# Antibody edits against ribosomal protein bS16

The target was bacterial small ribosomal subunit protein bS16.

Target (residues unprefixed): MATVIRLTRVGRKKKPFYRIVVTDSRKRRDGGWIESIGYYNPLNPDFKNINKERLDYWIGVGAKMSDRVKEITK

Starting Fv (heavy chain H:, light chain L:, each numbered sequentially): VH: EVQLVESGGGLVQPGGSLRLSCAASGYTFSLSYMHWVRQAPGKGLEWVARVDPFDGSTSYNQKFKGRFTLSVDNSKNTAYLQMNSLRAEDTAVYYCAREALFWWGQGTLVTVSS VL: DIQMTQSPSSLSASVGDRVTITCRSSQSIDSGYRYSYLHWYQQKPGKAPKLLIYTTSKLESGVPSRFSGSGSGTDFTLTISSLQPEDFATYFCSQSDGSSVTFGQGTKVEIK

The two are predicted to dock like this:
């Protein structure tokens, strides 16, 4: 079972916001998450908020970032 | 280090009200859900509610609908549980716990008794 | 509306025994429209619960390797391979989707 850090949509169709969440790579789109560690606004890419301590913890225990999250956090 | 400190517990008569506080430190308060969990003496754990401090949104265990209200004050890194119309069965230790429930406070005792 | 049922409610065991506790969910945790995660907690008298195992089988930092978790679907197991004196406690399972939580009723492990 692989742990991943990915985006999950929480906004409306015209106002998309995403939570940055730790989850199982095999869970479907309506699944829950283990932990929410931030937010991302694609309409304003400079507006992102991430809990760096929690990101570092999950990376340290082997979680993989999705391509979108890698791009957001580089 | 993450610290969660509950306060506001005490003795209250049936029908009364009480407001619990959970003061948080050691992380960015607005980015994690905060939960309340209670435990009646000698009994198991019961999830009460959670709040997302980012936008104030809440979810409640339906058992408590209409009687308990969660809120936050982001300027104080504090979550609140307002409990109304208290009953004897609400007697419990109340814990706050950060999202993923990896971190728990020490608990605060609420006793509802005549 | 997922209910978690633990078995047994209590057990007596000796130091060195293998102990197995089960947790059953009313719905499959890893299927359907809603996904949830299964966690295990230890609670000693007068203390807050402490996380032991997250996402079915992952040991939390500092948890001894004699603890293990397994299961899928609706049936989950916590195993203590060789019970130690400090393991006499009450154990809870939970399901969580990150937003809401349901606990099992607990299993008290007592010294024989």
């Amino acid at each position: 079972m692989a742990t991943v850090i990915r985006l999950t949509r929480v906004g409306r169709k015209k106002k998309p916001f995403y939570r940055i969440v730790v989850t199982d790579s095999r869970k479907r789109r309506d699944g829950g998450w283990i932990e929410s560690i931030g937010y991302y606004n694609p309409l304003n890419p400079d507006f992102k908020n991430i809990n760096k301590e929690r990101l570092d913890y999950w990376i340290g225990v082997g979680a993989k970032m999705s391509d979108r999250v890698k791009e957001i956090t580089k | 280090e993450v610290q969660l400190v509950e306060s506001g517990g005490g003795l209250v008569q049936p029908g009364g009200s009480l407001r619990l506080s959970c003061a948080a430190s050691g992380y960015t308060f607005s980015l994690s859900y905060m939960h309340w969990v209670r435990q009646a003496p000698g009994k198991g754990l019961e999830w009460v509610a959670r709040v997302d401090p980012f936008d104030g949104s809440t979810s409640y265990n339906q058992k408590f609908k209409g009687r308990f209200t969660l809120s936050v004050d982001n300027s104080k890194n504090t979550a609140y549980l307002q409990m109304n119309s208290l009953r004897a069965e609400d007697t419990a230790v109340y814990y706050c716990a950060r999202e993923a429930l990896f971190w728990w406070g020490q608990g605060t005792l609420v006793t509802v008794s005549s | 509306d997922i209910q978690m049922t633990q078995s047994p409610s209590s057990l007596s065991a000796s130091v060195g025994d293998r102990v197995t506790i089960t947790c059953r969910s009313s719905q499959s945790i890893d299927s359907g429209y809603r996904y949830s995660y299964l966690h295990w907690y230890q609670q000693k008298p007068g203390k807050a619960p402490k996380l032991l195992i997250y996402t079915t089988s992952k040991l939390e930092s500092g948890v001894p390797s004699r603890f293990s978790g397994s299961g899928s679907g609706t049936d989950f197991t916590l195993t203590i391979s060789s019970l130690q004196p400090e393991d006499f406690a009450t154990y809870f399972c939970s399901q969580s989707d990150g937003s809401s939580v349901t606990f099992g009723q607990g299993t008290k492990v007592e010294i024989k």

All structures and binding changes described here were computed, not measured.

## Variant 1

The edits were L:threonine 55 to arginine, L:glutamate 60 to tyrosine and L:glycine 98 to glutamine. L:Thr55 packed against Ile34; the others grazed Tyr57 and Trp33, respectively. The variant ranked far below the starting design. No reliable pose emerged, leaving the cause unclear.

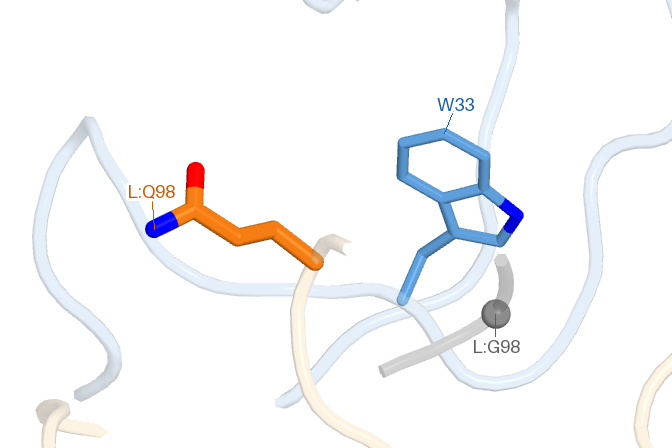
L:glycine 98 to glutamine near Trp33, overlaid on the earlier pose, with old side chains gray, new ones orange and target residues blue. Here and below, any dashes link polar atoms that lie close in one sampled model; the discussion ignores those that don't recur across predictions.

## Variant 2

H:tyrosine 33 to leucine altered a contact with Arg19 and Trp33. H:glutamate 99 to aspartate shortened a side chain that touched Glu35 and hydrogen-bonded to Trp33 and the Ser36 backbone.

The pair came out ahead in the prediction and became the running best. Both new residues packed against Trp33, and H:Asp99 kept both hydrogen bonds. New bonds reached the backbone of Ile34 and Ser36, suggesting that smaller side chains let the heavy chain settle against this strand.

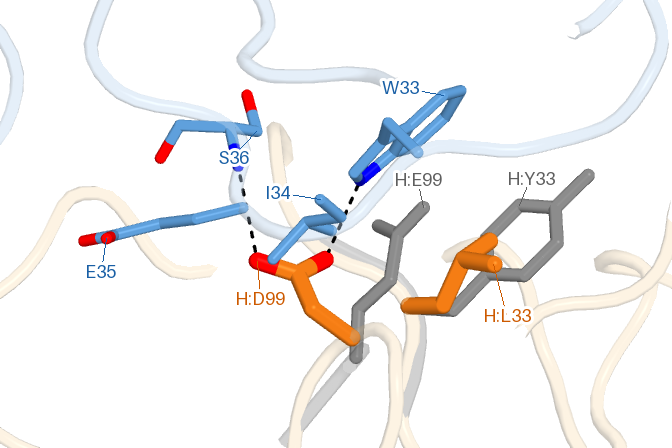
H:glutamate 99 to aspartate and H:tyrosine 33 to leucine beside Trp33, Glu35 and Ser36.

## Variant 3

This variant combined H:leucine 31 to isoleucine, L:tyrosine 54 to asparagine and L:serine 61 to arginine. The old residues rested against Gly38 and Tyr39, Trp58, and Tyr57, respectively.

It ranked higher, and all three edits were carried forward. H:Ile31 additionally reached Phe17, L:Asn54 hydrogen-bonded to Tyr57 while still touching Trp58, and L:Arg61 bonded to the Glu53 backbone. The polar bonds to this helix may have outweighed placing L:Arg61 near the like-charged Arg54.

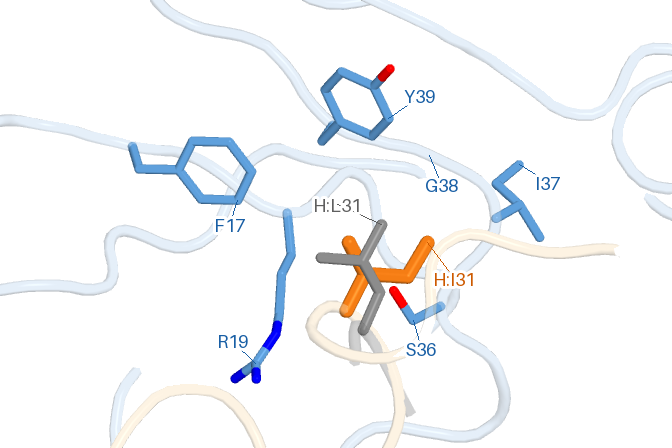
H:leucine 31 to isoleucine among Phe17, Gly38 and Tyr39.

## Variant 4

L:threonine 55 to valine and L:glycine 98 to serine changed marginal contacts, the former with Ile34 and Trp58, the latter with Gly32.

The predicted effect was positive, making this the running best. L:Val55 packed against Ile34 and Trp58, whereas L:Ser98 remained peripheral. Exchanging a hydroxyl for a methyl probably suited that hydrophobic patch, although the edit was not tested alone.

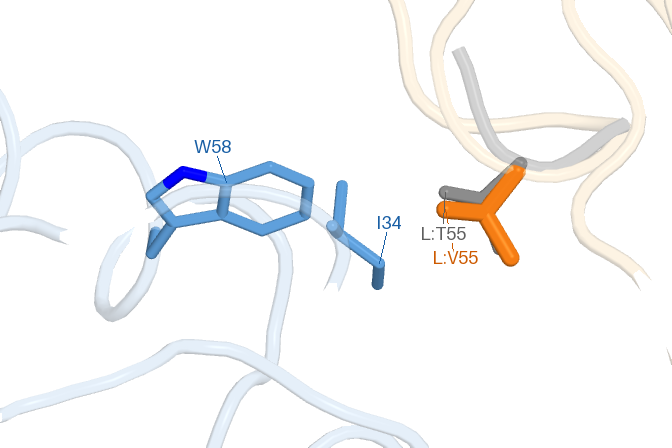
L:threonine 55 to valine beside Ile34 and Trp58.

## Variant 5

The edits were H:aspartate 52 to glycine, H:phenylalanine 102 to aspartate and L:glutamate 60 to valine. The two acids formed salt bridges with Arg19 and Arg54, respectively, and the ring lay against Glu35.

The variant was predicted to bind far more weakly. Its pose was uncertain, but removing two salt bridges and placing an acid near Glu35 were plausible causes.

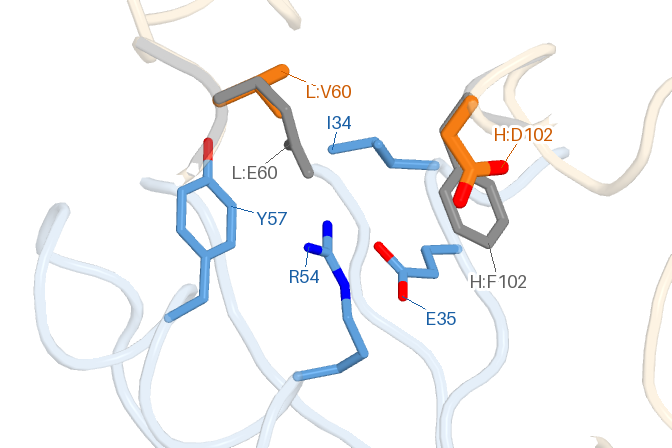
H:phenylalanine 102 to aspartate and L:glutamate 60 to valine near Glu35 and Arg54, overlaid on the earlier pose.

## Variant 6

H:phenylalanine 102 to proline accompanied L:serine 31 to asparagine and L:lysine 58 to glycine. H:Phe102 contacted Glu35, L:Ser31 brushed Arg26, and L:Lys58 engaged Tyr57 and Val61.

This set ranked much lower. Proline lost Glu35, asparagine stayed marginal, and glycine kept only the backbone bond to Tyr57. Stripping two large side chains probably loosened the interface.

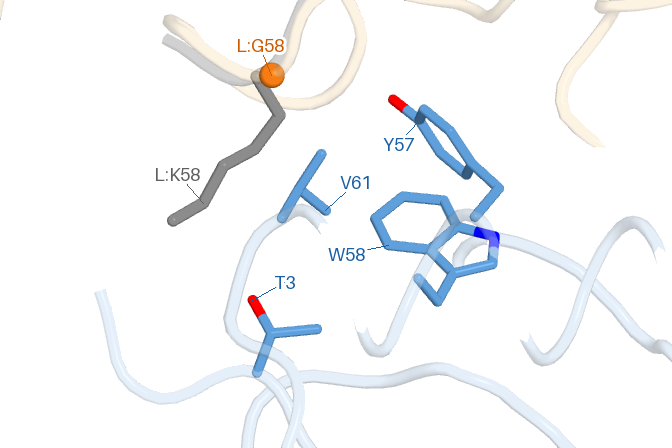
L:lysine 58 to glycine beside Tyr57 and Val61.

## Variant 7

The edits were L:asparagine 54 to leucine and L:leucine 59 to alanine. Both old residues hydrogen-bonded to Tyr57, L:Leu59 through its backbone.

The pair came out behind in the prediction. Alanine preserved the backbone bond, while leucine packed against Tyr57 and Trp58 without a hydrogen bond. Packing apparently could not replace the amide's polar contact.

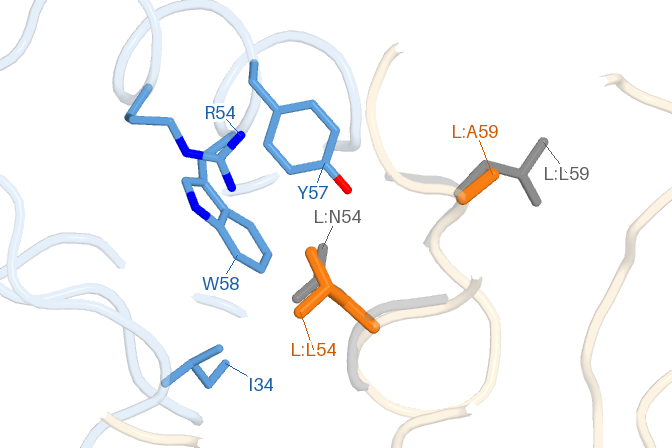
L:asparagine 54 to leucine and L:leucine 59 to alanine near Tyr57 and Trp58.

## Variant 8

H:alanine 100 to tyrosine was combined with L:tyrosine 33 to glutamate and L:tyrosine 35 to aspartate. H:Ala100 bonded backbone to backbone with Ile34, L:Tyr33 engaged Arg28, and L:Tyr35 covered Asp24, Arg26 and Lys27.

These edits were expected to hurt. H:Tyr100 bonded to Arg54 but lost the backbone pairing, L:Glu33 made no lasting contact, and L:Asp35 held only Lys27, through packing and a salt bridge. Complementary charge seemed a poor substitute for aromatic surface on this basic loop.

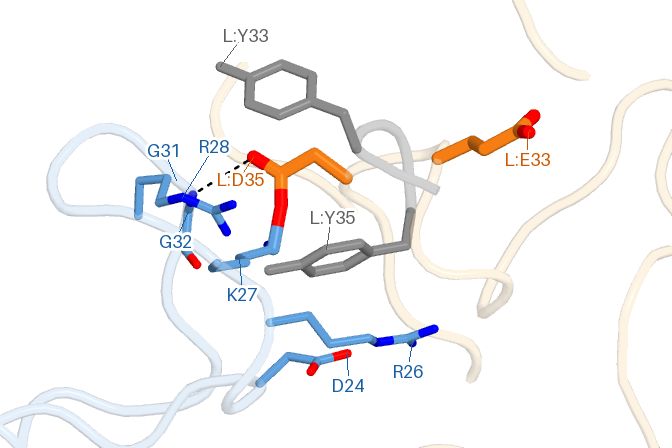
L:tyrosine 35 to aspartate and L:tyrosine 33 to glutamate beside Arg26, Lys27 and Arg28.

## Variant 9

H:phenylalanine 54 to tyrosine altered a ring touching Val10, Gly11 and Phe17. L:valine 55 to threonine, against Ile34 and Trp58, and the peripheral L:serine 98 to glycine restored the starting residues.

The variant ranked lower. Tyrosine lost Gly11 and threonine only skimmed Ile34, consistent with both sites favoring nonpolar groups, though the reversions alone might explain the decline.

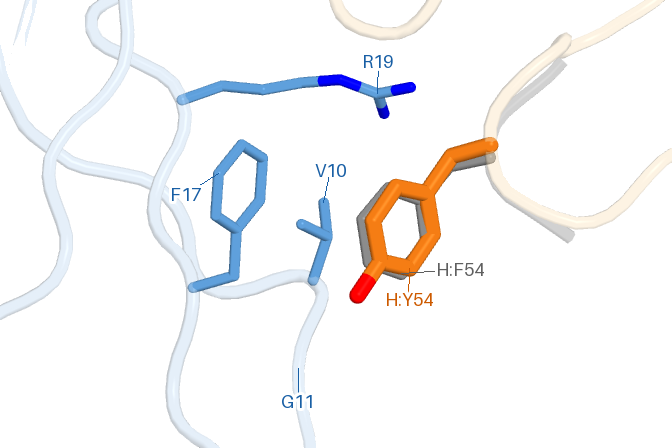
H:phenylalanine 54 to tyrosine beside Val10, Gly11 and Phe17.

## Variant 10

H:isoleucine 31 to tyrosine enlarged a residue lying against Ser36, Gly38 and Tyr39; L:valine 55 to isoleucine enlarged one against Ile34 and Trp58.

The predicted effect was negative. Tyrosine kept the backbone bonds to Arg19 and Ser36 but no longer packed on Ser36, while isoleucine added Thr3. Light-chain packing on Asp24 and Arg26 diminished, perhaps because the extra bulk shifted the binder.

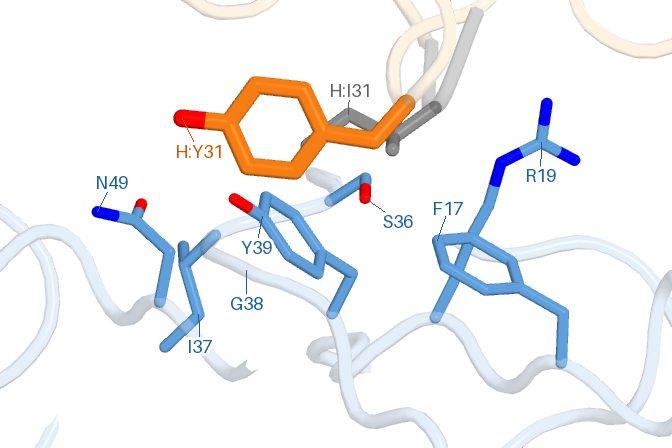
H:isoleucine 31 to tyrosine near Ser36, Gly38 and Tyr39.

## Variant 11

H:aspartate 52 to proline and L:tyrosine 33 to leucine replaced the salt-bridge partner of Arg19 and a hydrogen-bond partner of Arg28.

The pair fell far behind in the prediction and could not be placed reliably. Neither new side chain could supply those polar interactions, and proline may also have distorted its loop.

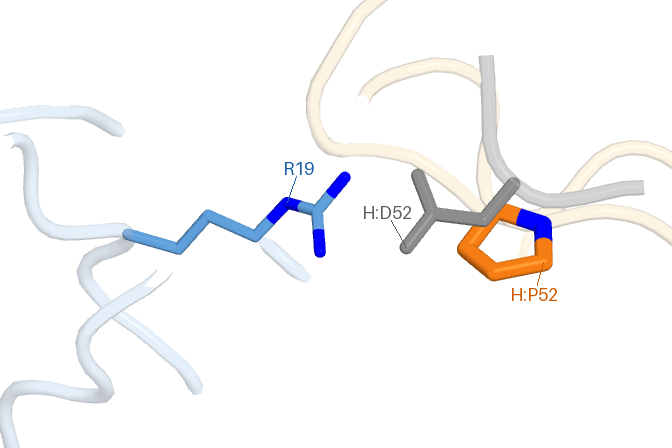
H:aspartate 52 to proline near Arg19, overlaid on the earlier pose.

## Variant 12

The edits were L:aspartate 30 to tyrosine, L:asparagine 54 to methionine and L:arginine 61 to histidine. The old residues bonded to Arg26, Tyr57 and Glu53, respectively, the last by a salt bridge.

Predicted binding was much weaker. Tyrosine kept the backbone bond and reached Met1, but methionine offered Tyr57 only packing and histidine lost Glu53. Losing both polar links to the helix probably mattered.

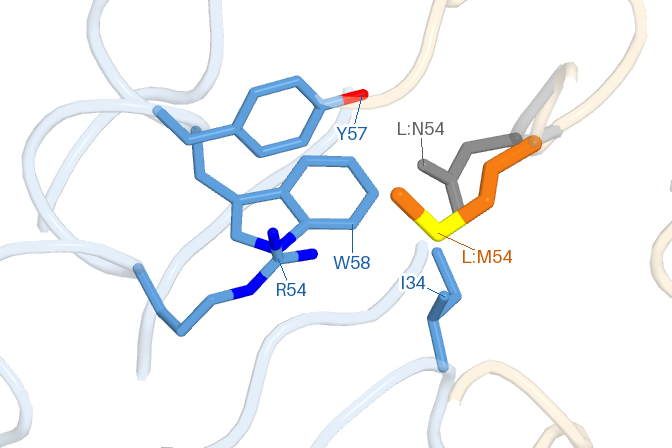
L:asparagine 54 to methionine beside Tyr57 and Trp58.

## Variant 13

H:isoleucine 31 to tyrosine recurred, with H:phenylalanine 54 to leucine and L:aspartate 97 to arginine. H:Ile31 contacted Ser36, Gly38 and Tyr39; H:Phe54 covered Val10, Gly11 and Phe17; L:Asp97 grazed Lys27.

The variant ranked far lower. With no dependable pose, lost aromatic packing and repulsion from Lys27 remained only possibilities.

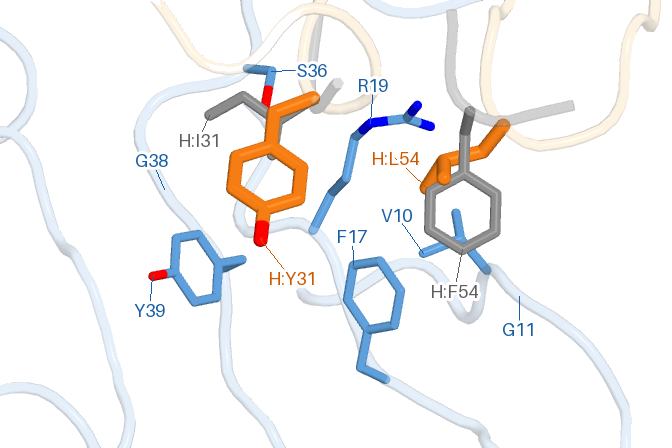
H:isoleucine 31 to tyrosine and H:phenylalanine 54 to leucine near Val10, Phe17 and Tyr39.

## Variant 14

H:leucine 33 to isoleucine reshaped a contact with Trp33, and L:glutamate 60 to leucine replaced the salt-bridge partner of Arg54.

The pair was expected to hurt greatly, and its binding mode was unresolved. Losing the charge was the more obvious suspect, although isoleucine's branching could also have fitted poorly.

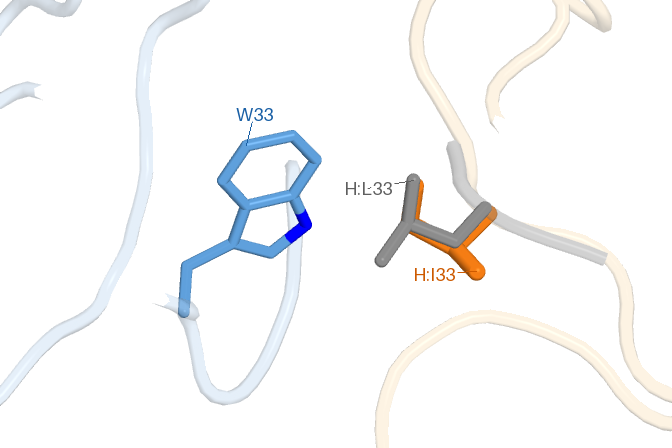
H:leucine 33 to isoleucine beside Trp33, overlaid on the earlier pose.

## Variant 15

H:phenylalanine 54 to isoleucine, against Val10, Gly11 and Phe17, accompanied L:glutamate 60 to tryptophan and L:arginine 61 to lysine, at the salt bridges with Arg54 and Glu53.

The set came out far behind in the prediction. Isoleucine touched Val10 and Arg19, tryptophan lay against Trp58, and lysine missed Glu53 despite its charge. L:Asn54 also lost its contacts, suggesting a broadly weakened hold on the helix.

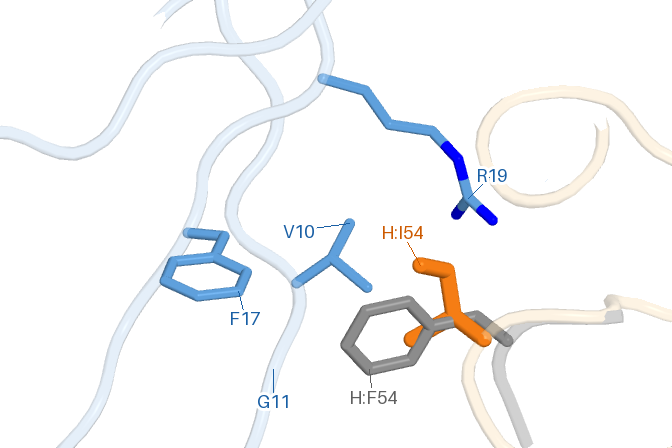
H:phenylalanine 54 to isoleucine near Val10, Phe17 and Arg19.

## Variant 16

H:phenylalanine 102 to asparagine and L:glutamate 60 to isoleucine changed the residues facing Glu35 and Arg54.

The predicted effect was strongly negative. No credible pose was found, but the result fitted the poor showing of every variant that replaced either residue.

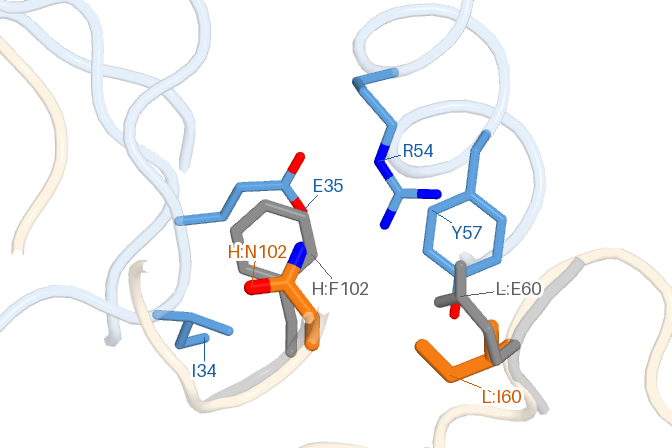
H:phenylalanine 102 to asparagine and L:glutamate 60 to isoleucine near Glu35 and Arg54, overlaid on the earlier pose.

## What the predictions favored

Variant 4, carrying the edits of variants 2 and 3, was the overall best. It had a confidently modelled interface and was predicted to bind far more tightly than the starting design.

Final sequence: VH: EVQLVESGGGLVQPGGSLRLSCAASGYTFSISLMHWVRQAPGKGLEWVARVDPFDGSTSYNQKFKGRFTLSVDNSKNTAYLQMNSLRAEDTAVYYCARDALFWWGQGTLVTVSS VL: DIQMTQSPSSLSASVGDRVTITCRSSQSIDSGYRYSYLHWYQQKPGKAPKLLINVTSKLERGVPSRFSGSGSGTDFTLTISSLQPEDFATYFCSQSDSSSVTFGQGTKVEIK

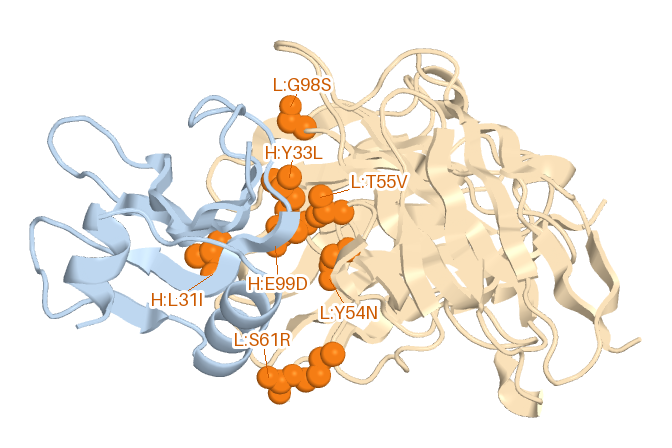
The final complex, with target pale blue, binder pale orange and altered side chains as orange spheres.

Because edits were grouped, individual preferences remained inferences. Along the target's Trp33 to Tyr39 stretch, the predictions favored compact residues: H:Ile31, H:Leu33, H:Asp99 and H:Ala100, with L:Val55 spanning Ile34 and Trp58. They favored aromatic rings at H:Phe54, against Val10 and Phe17, at H:Phe102, against Glu35, and at L:Tyr33 and L:Tyr35, on the basic loop. L:Tyr37, never edited, also contacted this region extensively.

The favored polar anchors were H:Asp52 for Arg19 and, along the helix, L:Glu60 for Arg54, L:Arg61 for Glu53, L:Asn54 for Tyr57 and L:Lys58 for Val61. The predictions argued against making these anchors nonpolar, trading the loop-facing tyrosines for acids, or adding bulk where compact residues already fitted.